# Side-chain swaps in a minibinder for an SRPBCC family protein

The target is an SRPBCC family protein from Acidobacteriota bacterium.

Target sequence: MNDDLVIRRSRTIAAPVAEVWALMAAPANLERAHPFCRRNVVQVWPGAEARDSIEYYNGLVLNRRFRSWLDGVGYDLEIGRGSGKDAEVRWRVEPAATGALLAIEIRPDLARIRPRWPAWLRRLVLRRIIASQLGKYLDAVLQGFDHCITTGQPVRRNQFGPHPLFSPA

Starting binder sequence: SEEREERRRLQREFDRRADEFARERAEIKEKYRRLGLENSEEFRREMREFNRRLNRFLAEYQEFFNLFD

Here is the predicted structure of the unmutated complex.
């Protein structure tokens, strides 16, 4: 089902891979670098058994459960409300000509979002509405990591604009 | 707050209207299937009109959909 839609964004950051990875691997890094994150609470960190939660400024809480952890390269995780899975997320960092390329992919599990909708409606809404919303979300997160890494300053609430699903104005 | 309550109301309205569109589409398709008219111009015209209304609805509600509801 979810192989038809992957929301992927990337950004070249003017810093070595090691510096991008250092932020990604730091506990509670979302509090420093994520423009929509009010709180990032760590339960287990680091590694392939890591777990944490992100509370967004609108009060939404999602739990992250890591499934793979590749030092210096990235990690894969599941994210969702409570014990559920709303999406799979992949983070990867690699060398680029002028620094490092940071990429994030989200694969939403739409069968859980509106299970009573027919499949055609879920896919239409996914392609027309959800993909746009999550693309804007990822762009803002990537800008946050770039800012935090290249300036050393934490990201402020909604620094790159608000988001209706996570942190409205 | 009033803002949170209004957003929930719009979300419920989105879901309700989406359900109505889903039911209407199924009804249109079943009507023409029973008549043996799935390849007719009448069916194609009714589906075009349905899709125009659906697209207006999605554009109107684009910012109010909440996938975490």
């Amino acid at each position: 089902m979810n192989d038809d839609l992957v929301i992927r964004r990337s950004r070249t950051i003017a810093a070595p891979v090691a510096e991008v990875w250092a932020l990604m691997a730091a506990p509670a890094n979302l509090e420093r670098a994520h423009p929509f994150c009010r709180r990032n609470v760590v339960q287990v960190w680091p590694g392939a058994e890591a777990r944490d939660s992100i509370e967004y400024y609108n009060g939404l809480v999602l739990n992250r459960r890591f499934r793979s952890w590749l030092d210096g390269v990235g990690y894969d995780l599941e994210i969702g409300r409570g014990s559920g899975k709303d999406a799979e997320v992949r983070w990867r960092v690699e060398p680029a000509a002028t620094g490092a390329l940071l990429a994030i992919e989200i694969r939403p599990d739409l069968a859980r979002i509106r299970p009573r909708w027919p499949a055609w409606l879920r896919r239409l809404v996914l392609r027309r509405i959800i993909a746009s919303q999550l693309g804007k979300y990822l762009d803002a997160v990537l800008q946050g990591f770039d800012h935090c890494i290249t300036t050393g300053q934490p990201v402020r609430r909604n620094q790159f604009g608000p988001h209706p699903l996570f942190s409205p104005a | 707050s009033e803002e949170r309550e209004e957003r929930r109301r719009l979300q419920r309205e989105f879901d309700r209207r989406a359900d109505e569109f889903a039911r209407e589409r199924a009804e249109i398709k079943e009507k023409y299937r029973r008549l043996g008219l799935e390849n007719s111009e009448e069916f194609r015209r009714e589906m075009r009109e349905f899709n125009r209304r659906l697209n207006r609805f999605l554009a109107e509600y684009q910012e109010f959909f909440n996938l975490f509801d």

All structures and binding changes described here come from computation, not from laboratory measurement.

## Design 1: L58Y+L67G

Binder L58, in the second helix, rests against target L124 and I129, while L67, in the C-terminal loop, contacts target I130 and L165. When introduced into this binder, L58Y+L67G is predicted to impair binding. The variant cannot be placed reliably on the target. Tyrosine adds bulk and glycine removes a greasy side chain, so either could be responsible. The starting sequence remains the current lead.

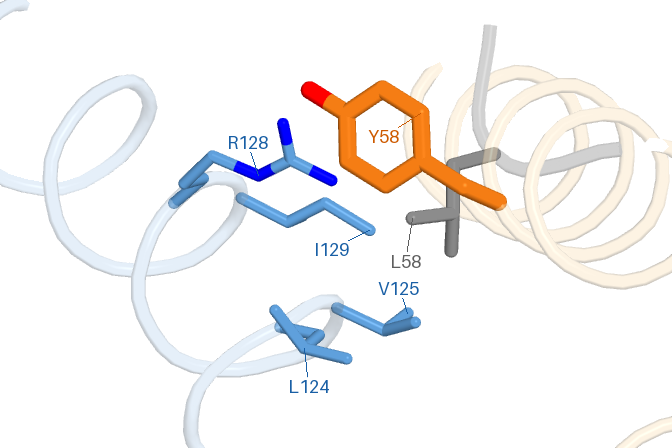
L58Y near target L124, V125, R128 and I129, with the old side chain gray, the new one orange and target residues blue. Only one of the repeated predictions is pictured each time, with dashes for its possible hydrogen bonds; the discussion ignores those that don't recur across predictions.

## Design 2: D15E

D15, in the binder's first helix, forms a salt bridge with target R114. If D15E is tested, it should come out far behind the current lead, according to the prediction. No dependable binding arrangement emerges. Glutamate keeps the charge but is one carbon longer, which suggests that the bridge needs the right reach as well.

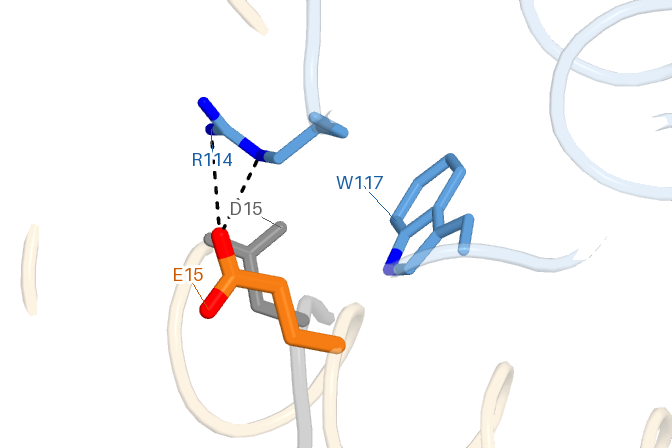
D15E beside target R114 and W117.

## Design 3: A18S+R25K

In the first helix, binder A18 lies against target W117 and R25 against target W120. Next to the current lead, the A18S+R25K variant is predicted to bind much worse. Its position on the target is uncertain. Serine puts a hydroxyl beside an aromatic ring, and lysine lacks the flat guanidinium group that lets arginine stack on tryptophan. Either could matter, and this pair cannot tell us which.

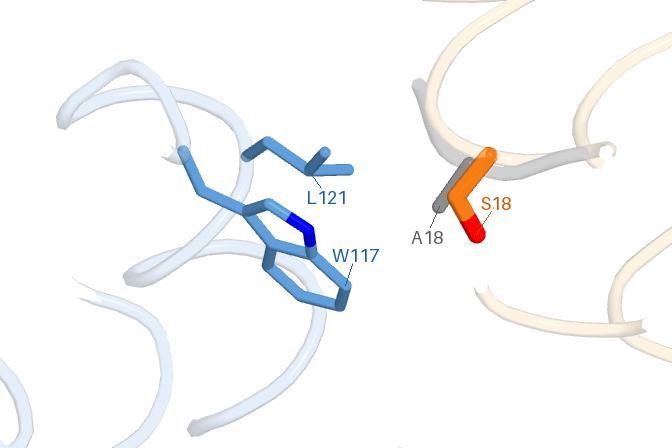
A18S near target W117 and L121, with the variant laid onto the earlier design's pose.

## Design 4: R25I

This swap changes only the binder arginine that leans on target W120. With R25I installed, the binder is expected to prove far inferior, and no trustworthy complex is found. A hydrophobic side chain is evidently not enough here. Short, branched isoleucine probably cannot reproduce the way a long, flat-tipped arginine lies along the ring.

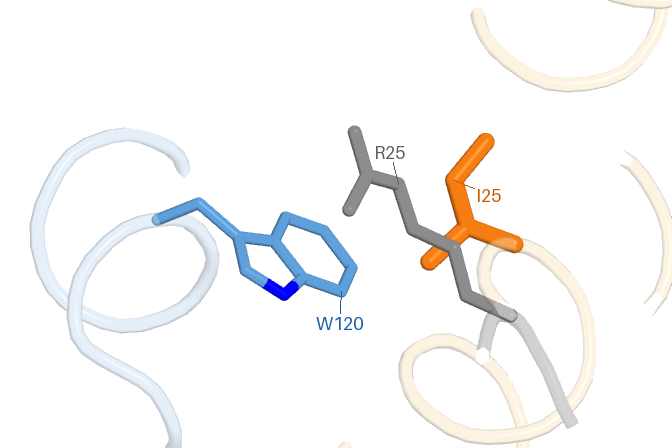
R25I beside target W120.

## Design 5: A22G+L58V

Binder A22, in the first helix, touches target P118, and L58 contacts target L124 and I129. When introduced together, A22G+L58V is predicted to weaken binding.

The binder shifts. G22 only grazes target W120, and V58 meets target W117, L121 and I129. Binder Q11 gains a hydrogen bond to the target R116 backbone, but D15 loses its salt bridge, and F14 and Q62 leave target I129. Smaller side chains may let the helices settle differently, though neither swap can be singled out.

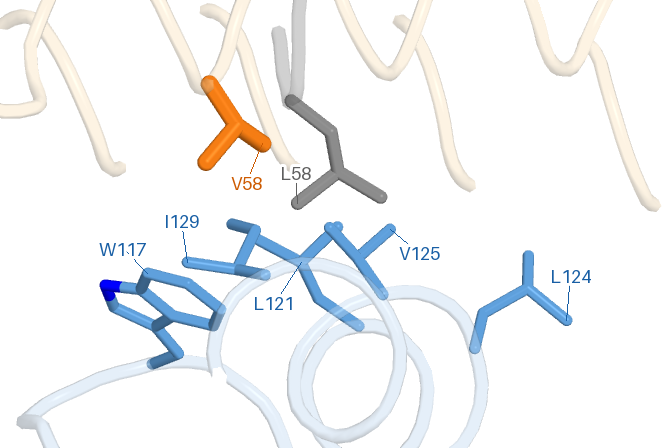
L58V among target W117, L121, L124, V125 and I129.

## Design 6: F43Y

F43 sits in the binder's second helix and has no stable contact with the target. If F43Y is tested, the prediction is that it should come out ahead of the current lead.

Y43 also stays clear of the target. Elsewhere, binder Q62 loses its contact with target I129, and binder F65 and N66 lose theirs with target R114. The contacts do not explain the gain, which may reflect an effect on the binder's own fold. F43Y is carried forward in the current lead.

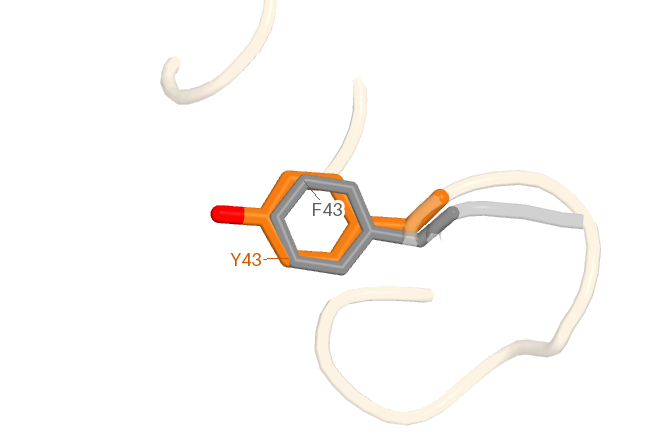
F43Y, with no target residue close enough to be drawn.

## Design 7: F65L

F65, in the binder's terminal loop, nestles among target W117, V125, I129 and I130, and its backbone hydrogen-bonds to target Q133. Next to the current lead, the F65L variant binds far worse in the model.

L65 merely brushes target I129, Q133 and P164. The binder moves, bringing its F57 against target W117, while its F14 loses W117 and I129 and its L58 loses I129. Leucine is probably too small to replace a ring that ties this hydrophobic cluster together.

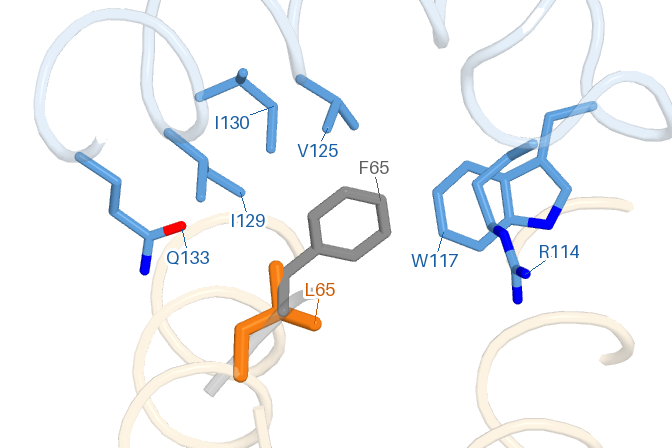
F65L among target R114, W117, V125, I129, I130 and Q133.

## Design 8: R7K+F50P

Binder R7, early in the first helix, lightly touches target P164. F50, in the second helix, now has only slight contact with target W120. With R7K+F50P installed, the binder is predicted to be greatly inferior. It finds no convincing placement. Proline lacks the backbone NH that a helix needs, making F50P the more obvious suspect, but the lysine may contribute.

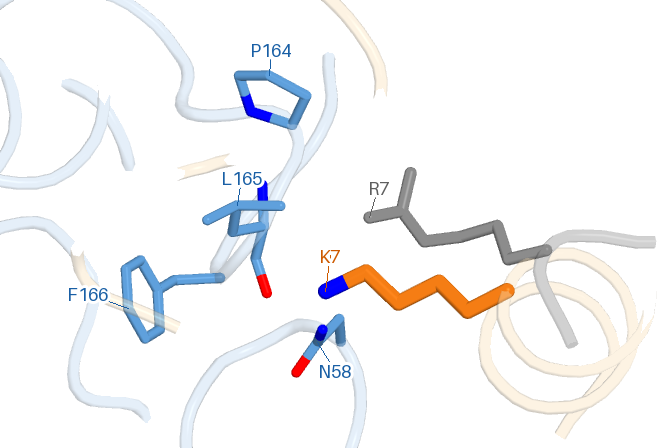
R7K near target N58, P164, L165 and F166, with the variant laid onto the earlier design's pose.

## Design 9: F64P

Binder F64 makes no lasting target contact and directly precedes F65 in the loop. When introduced into the current lead, F64P is predicted to impair binding severely.

P64 does not engage the target either. Binder Q62 gains a hydrogen bond to the target R128 backbone, but the F65 backbone loses its bond to target Q133. Proline's restricted geometry may bend the loop unfavorably, or the phenylalanine may be needed to support it.

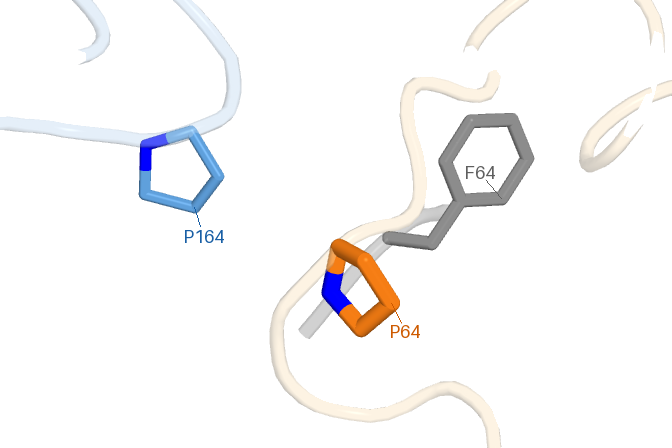
F64P near target P164.

## Design 10: R25F+F64T

Binder R25 lies along target W120, while F64 has no regular partner on the target. If R25F+F64T is tested, it is expected to finish far behind the current lead. The modelled placement is unreliable. An aromatic ring at 25 could in principle stack on tryptophan, but this pair gives no sign of a benefit. Both positions have already proved sensitive in the predictions, so the cause stays open.

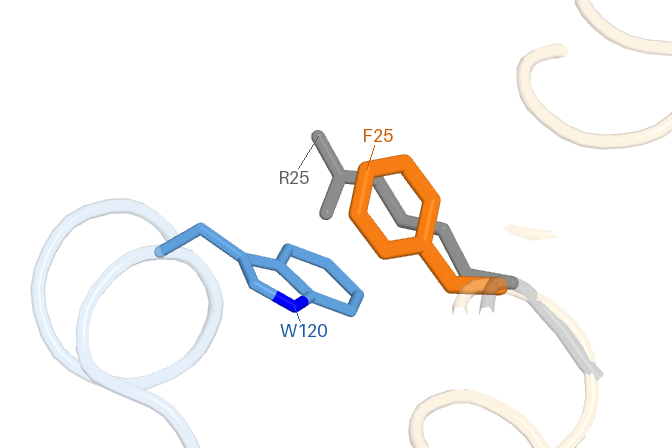
R25F beside target W120, with the variant laid onto the earlier design's pose.

## Design 11: F50A

Binder F50 just reaches target W120 from the second helix. Next to the current lead, the F50A variant is computed to bind much worse.

A50 has no steady hold on the target, and the binder slides. Its A22 moves from target P118 to W120, its F14 moves from target I129 to L121, and the D15 salt bridge breaks. So large an effect from so light a contact suggests that F50 helps position the binder's helices.

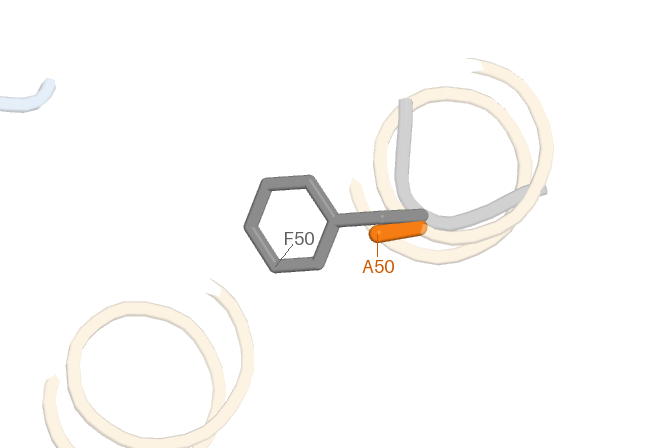
F50A, with the old binder laid onto the new pose and no target residue close enough to be drawn.

## Design 12: L58A+E63V

Binder L58 contacts target L124 and I129, and E63, in the loop, skims target Q133 and P164. With L58A+E63V installed, the binder is expected to prove a much poorer one.

A58 touches target V125 instead, and V63 makes no consistent contact. Binder F14 loses target W117 and I129, while D15 trades its salt bridge for a hydrogen bond to W117. Alanine may leave the hydrophobic patch underfilled, although E63V could share the blame.

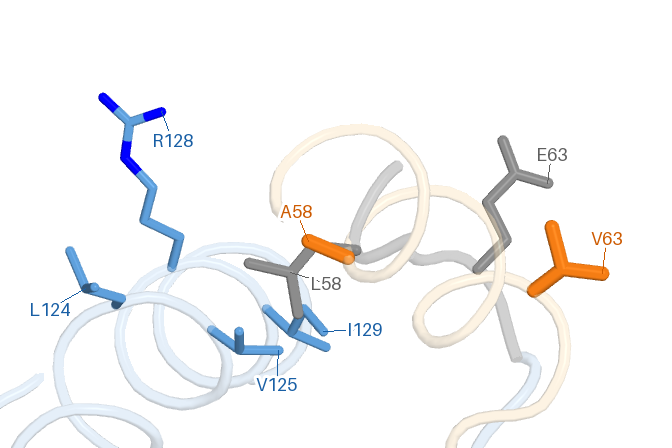
L58A+E63V, with target L124, V125, R128 and I129 drawn.

## Design 13: F68E

Near the binder's C-terminus, F68 sits among target L60, L62, R81, D86 and F166, with a backbone hydrogen bond to R81. When introduced into this binder, F68E is predicted to damage binding heavily. No well-defined complex results. Glutamate would bring a charge into a largely hydrophobic pocket, close to the like charge of target D86, and that probably costs the tail its anchor.

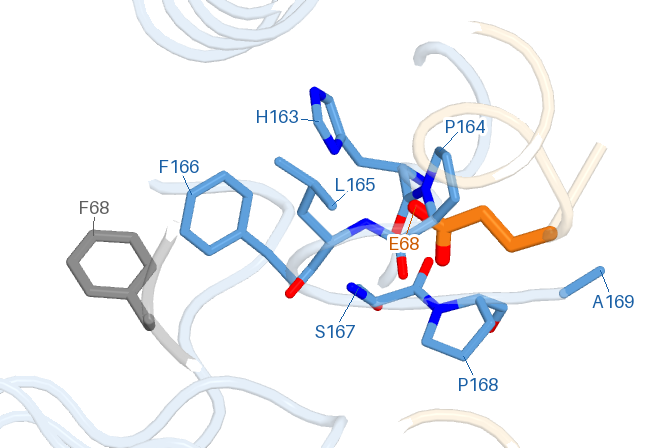
F68E near target H163 through A169, with the variant laid onto the earlier design's pose.

## Design 14: D15R+L67Y

Binder D15 pairs with target R114, and in the current lead L67 rests on target I113. If D15R+L67Y is tested, it should fall far behind, according to the model.

R15 lies against target R114, putting like charges together. Y67 hydrogen-bonds to the backbones of target D86 and D109 and contacts D86, P108, I113 and I130. Repulsion at 15 may outweigh those additions, but the tyrosine's own effect is not isolated. More contacts need not mean better predicted binding.

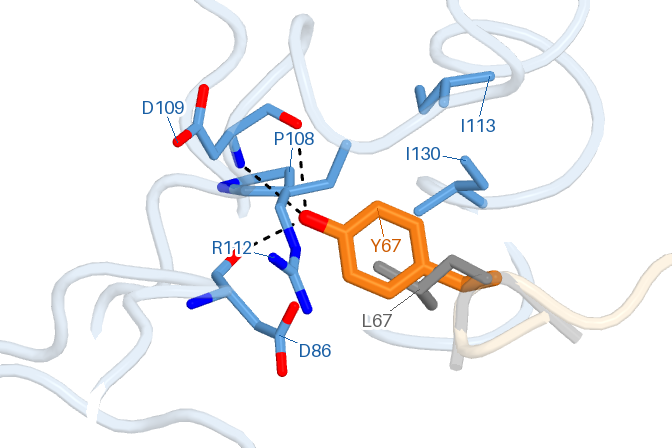
L67Y among target D86, P108, D109, R112, I113 and I130.

## Design 15: L54Q

L54, in the binder's second helix, presses against target W120 and L124. Next to the current lead, the L54Q variant is predicted to bind far more weakly. Where it would sit is unclear. Glutamine is similar in size to leucine, so the likely problem is its polar amide, which these greasy neighbors compensate poorly for lost water.

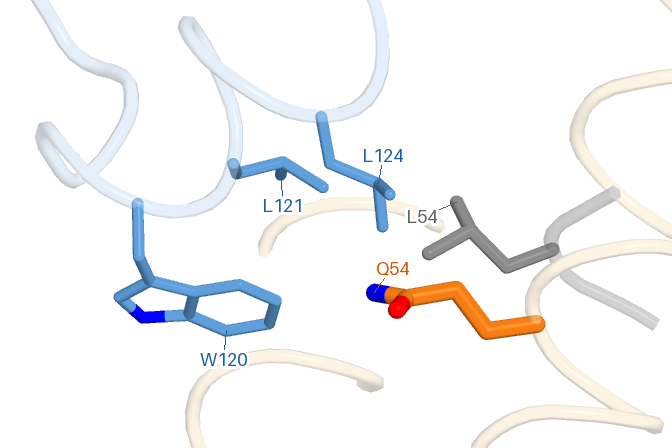
L54Q near target W120, L121 and L124.

## Design 16: L58Y

The swap of binder L58, which contacts target L124 and I129, now comes alone, on the lead carrying F43Y. With L58Y installed, the binder is predicted to be far inferior, and it has no credible placement. Tyrosine is therefore unfavorable even with L67 intact, perhaps because its ring crowds the target helix. Together with the paired valine and alanine swaps, this hints at a space suited to leucine.

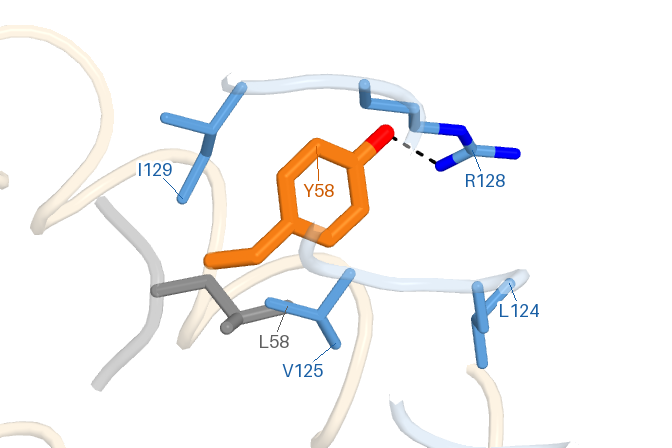
L58Y against target L124, V125, R128 and I129.

## Design 17: L10I+Q11N

In the first helix, binder L10 has no persistent target contact and Q11 only grazes target R114. When introduced into this binder, L10I+Q11N is predicted to improve binding greatly.

I10 still stays off the target, and N11 still only grazes R114. The changes appear elsewhere: binder R7 and Q62 hydrogen-bond to the backbones of target N58 and R128, respectively, and binder E63 settles against target P164. F68 loses its packing with target R81. The pair may subtly adjust how the binder sits, but neither swap can claim the credit alone. Both join F43Y in the current lead.

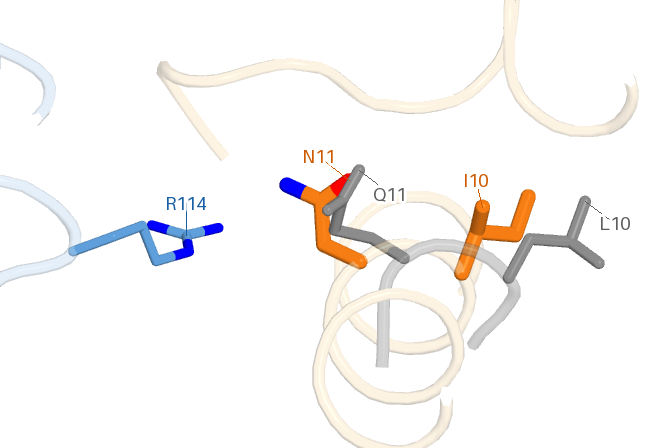
L10I+Q11N near target R114.

## Design 18: D15G

In the current lead, binder D15 both lies against target R114 and forms a salt bridge with it. If D15G is tested, it is expected to trail by a wide margin. G15 retains only a faint contact with target W117. Losing the charge pair is the likely cause, and glycine may also loosen the helix.

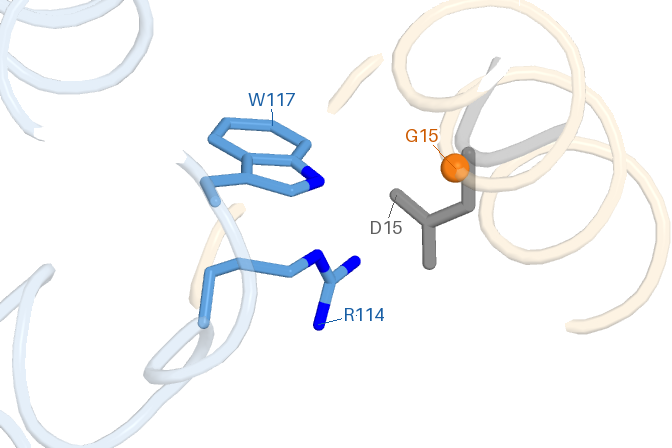
D15G beside target R114 and W117.

## Design 19: D15N

This swap replaces the carboxylate facing target R114 with a neutral amide of nearly the same shape. Next to the current lead, the D15N variant is predicted to bind much worse.

N15 only brushes target R114 and W117. Binder Q62 switches its hydrogen bond from the target R128 backbone to S132, while binder F14 loses target V125 and E63 loses target P164. Asparagine supplies the size without the charge, and glutamate earlier supplied the charge at a different length, so the site appears to need both.

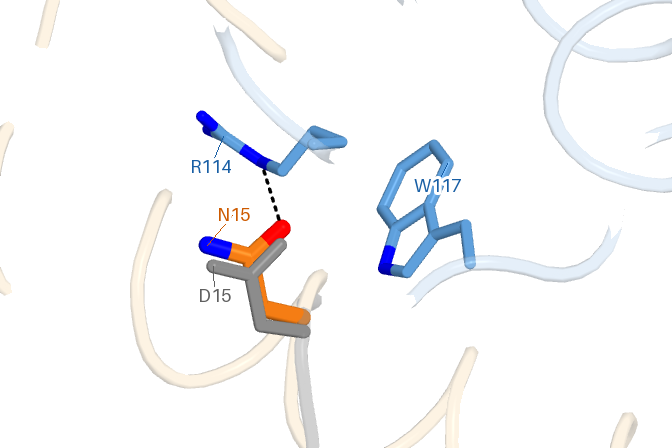
D15N beside target R114 and W117.

## What this target wants from a binder

The best design overall is design 17, carrying L10I+Q11N+F43Y. Its modelled interface is confident, and it is predicted to bind far better than the starting binder.

Final binder sequence: SEEREERRRINREFDRRADEFARERAEIKEKYRRLGLENSEEYRREMREFNRRLNRFLAEYQEFFNLFD

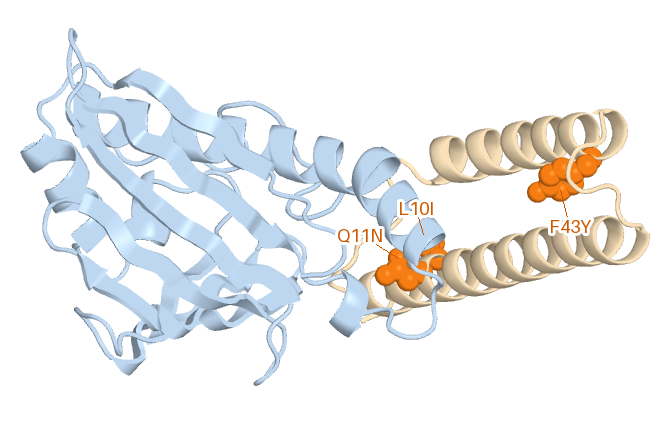
The whole final complex, with the target pale blue, the binder pale orange and the side chains that differ from the start as orange spheres.

The predictions favor hydrophobic cover for the target surface running from W117 to I130. On the binder, that means leucines at 54 and 58, a phenylalanine at 65 and a long arginine at 25 along target W120. Binder F14 belongs to the same cluster but is never varied. Small alanines at 18 and 22 fit against target W117 and P118, though they are changed only in pairs.

On either side of that patch, the predictions favor aspartate at binder 15 opposite target R114, and phenylalanine at binder 68 among target L60, L62, D86 and F166. Binder L67 adds contact with target I113 and I130, and hydrogen bonds from binder R7, N55, Q62 and the loop backbone complete the interface.

They disfavor changing the charge or length at 15, putting polar groups at 54 or 68, enlarging 58 to tyrosine, shrinking 50 or 65, and placing proline at 64. The predicted gains come from modest swaps at 43 and at 10 and 11 together, positions with little or no target contact. The predictions thus favor keeping the anchoring side chains and making conservative changes around them.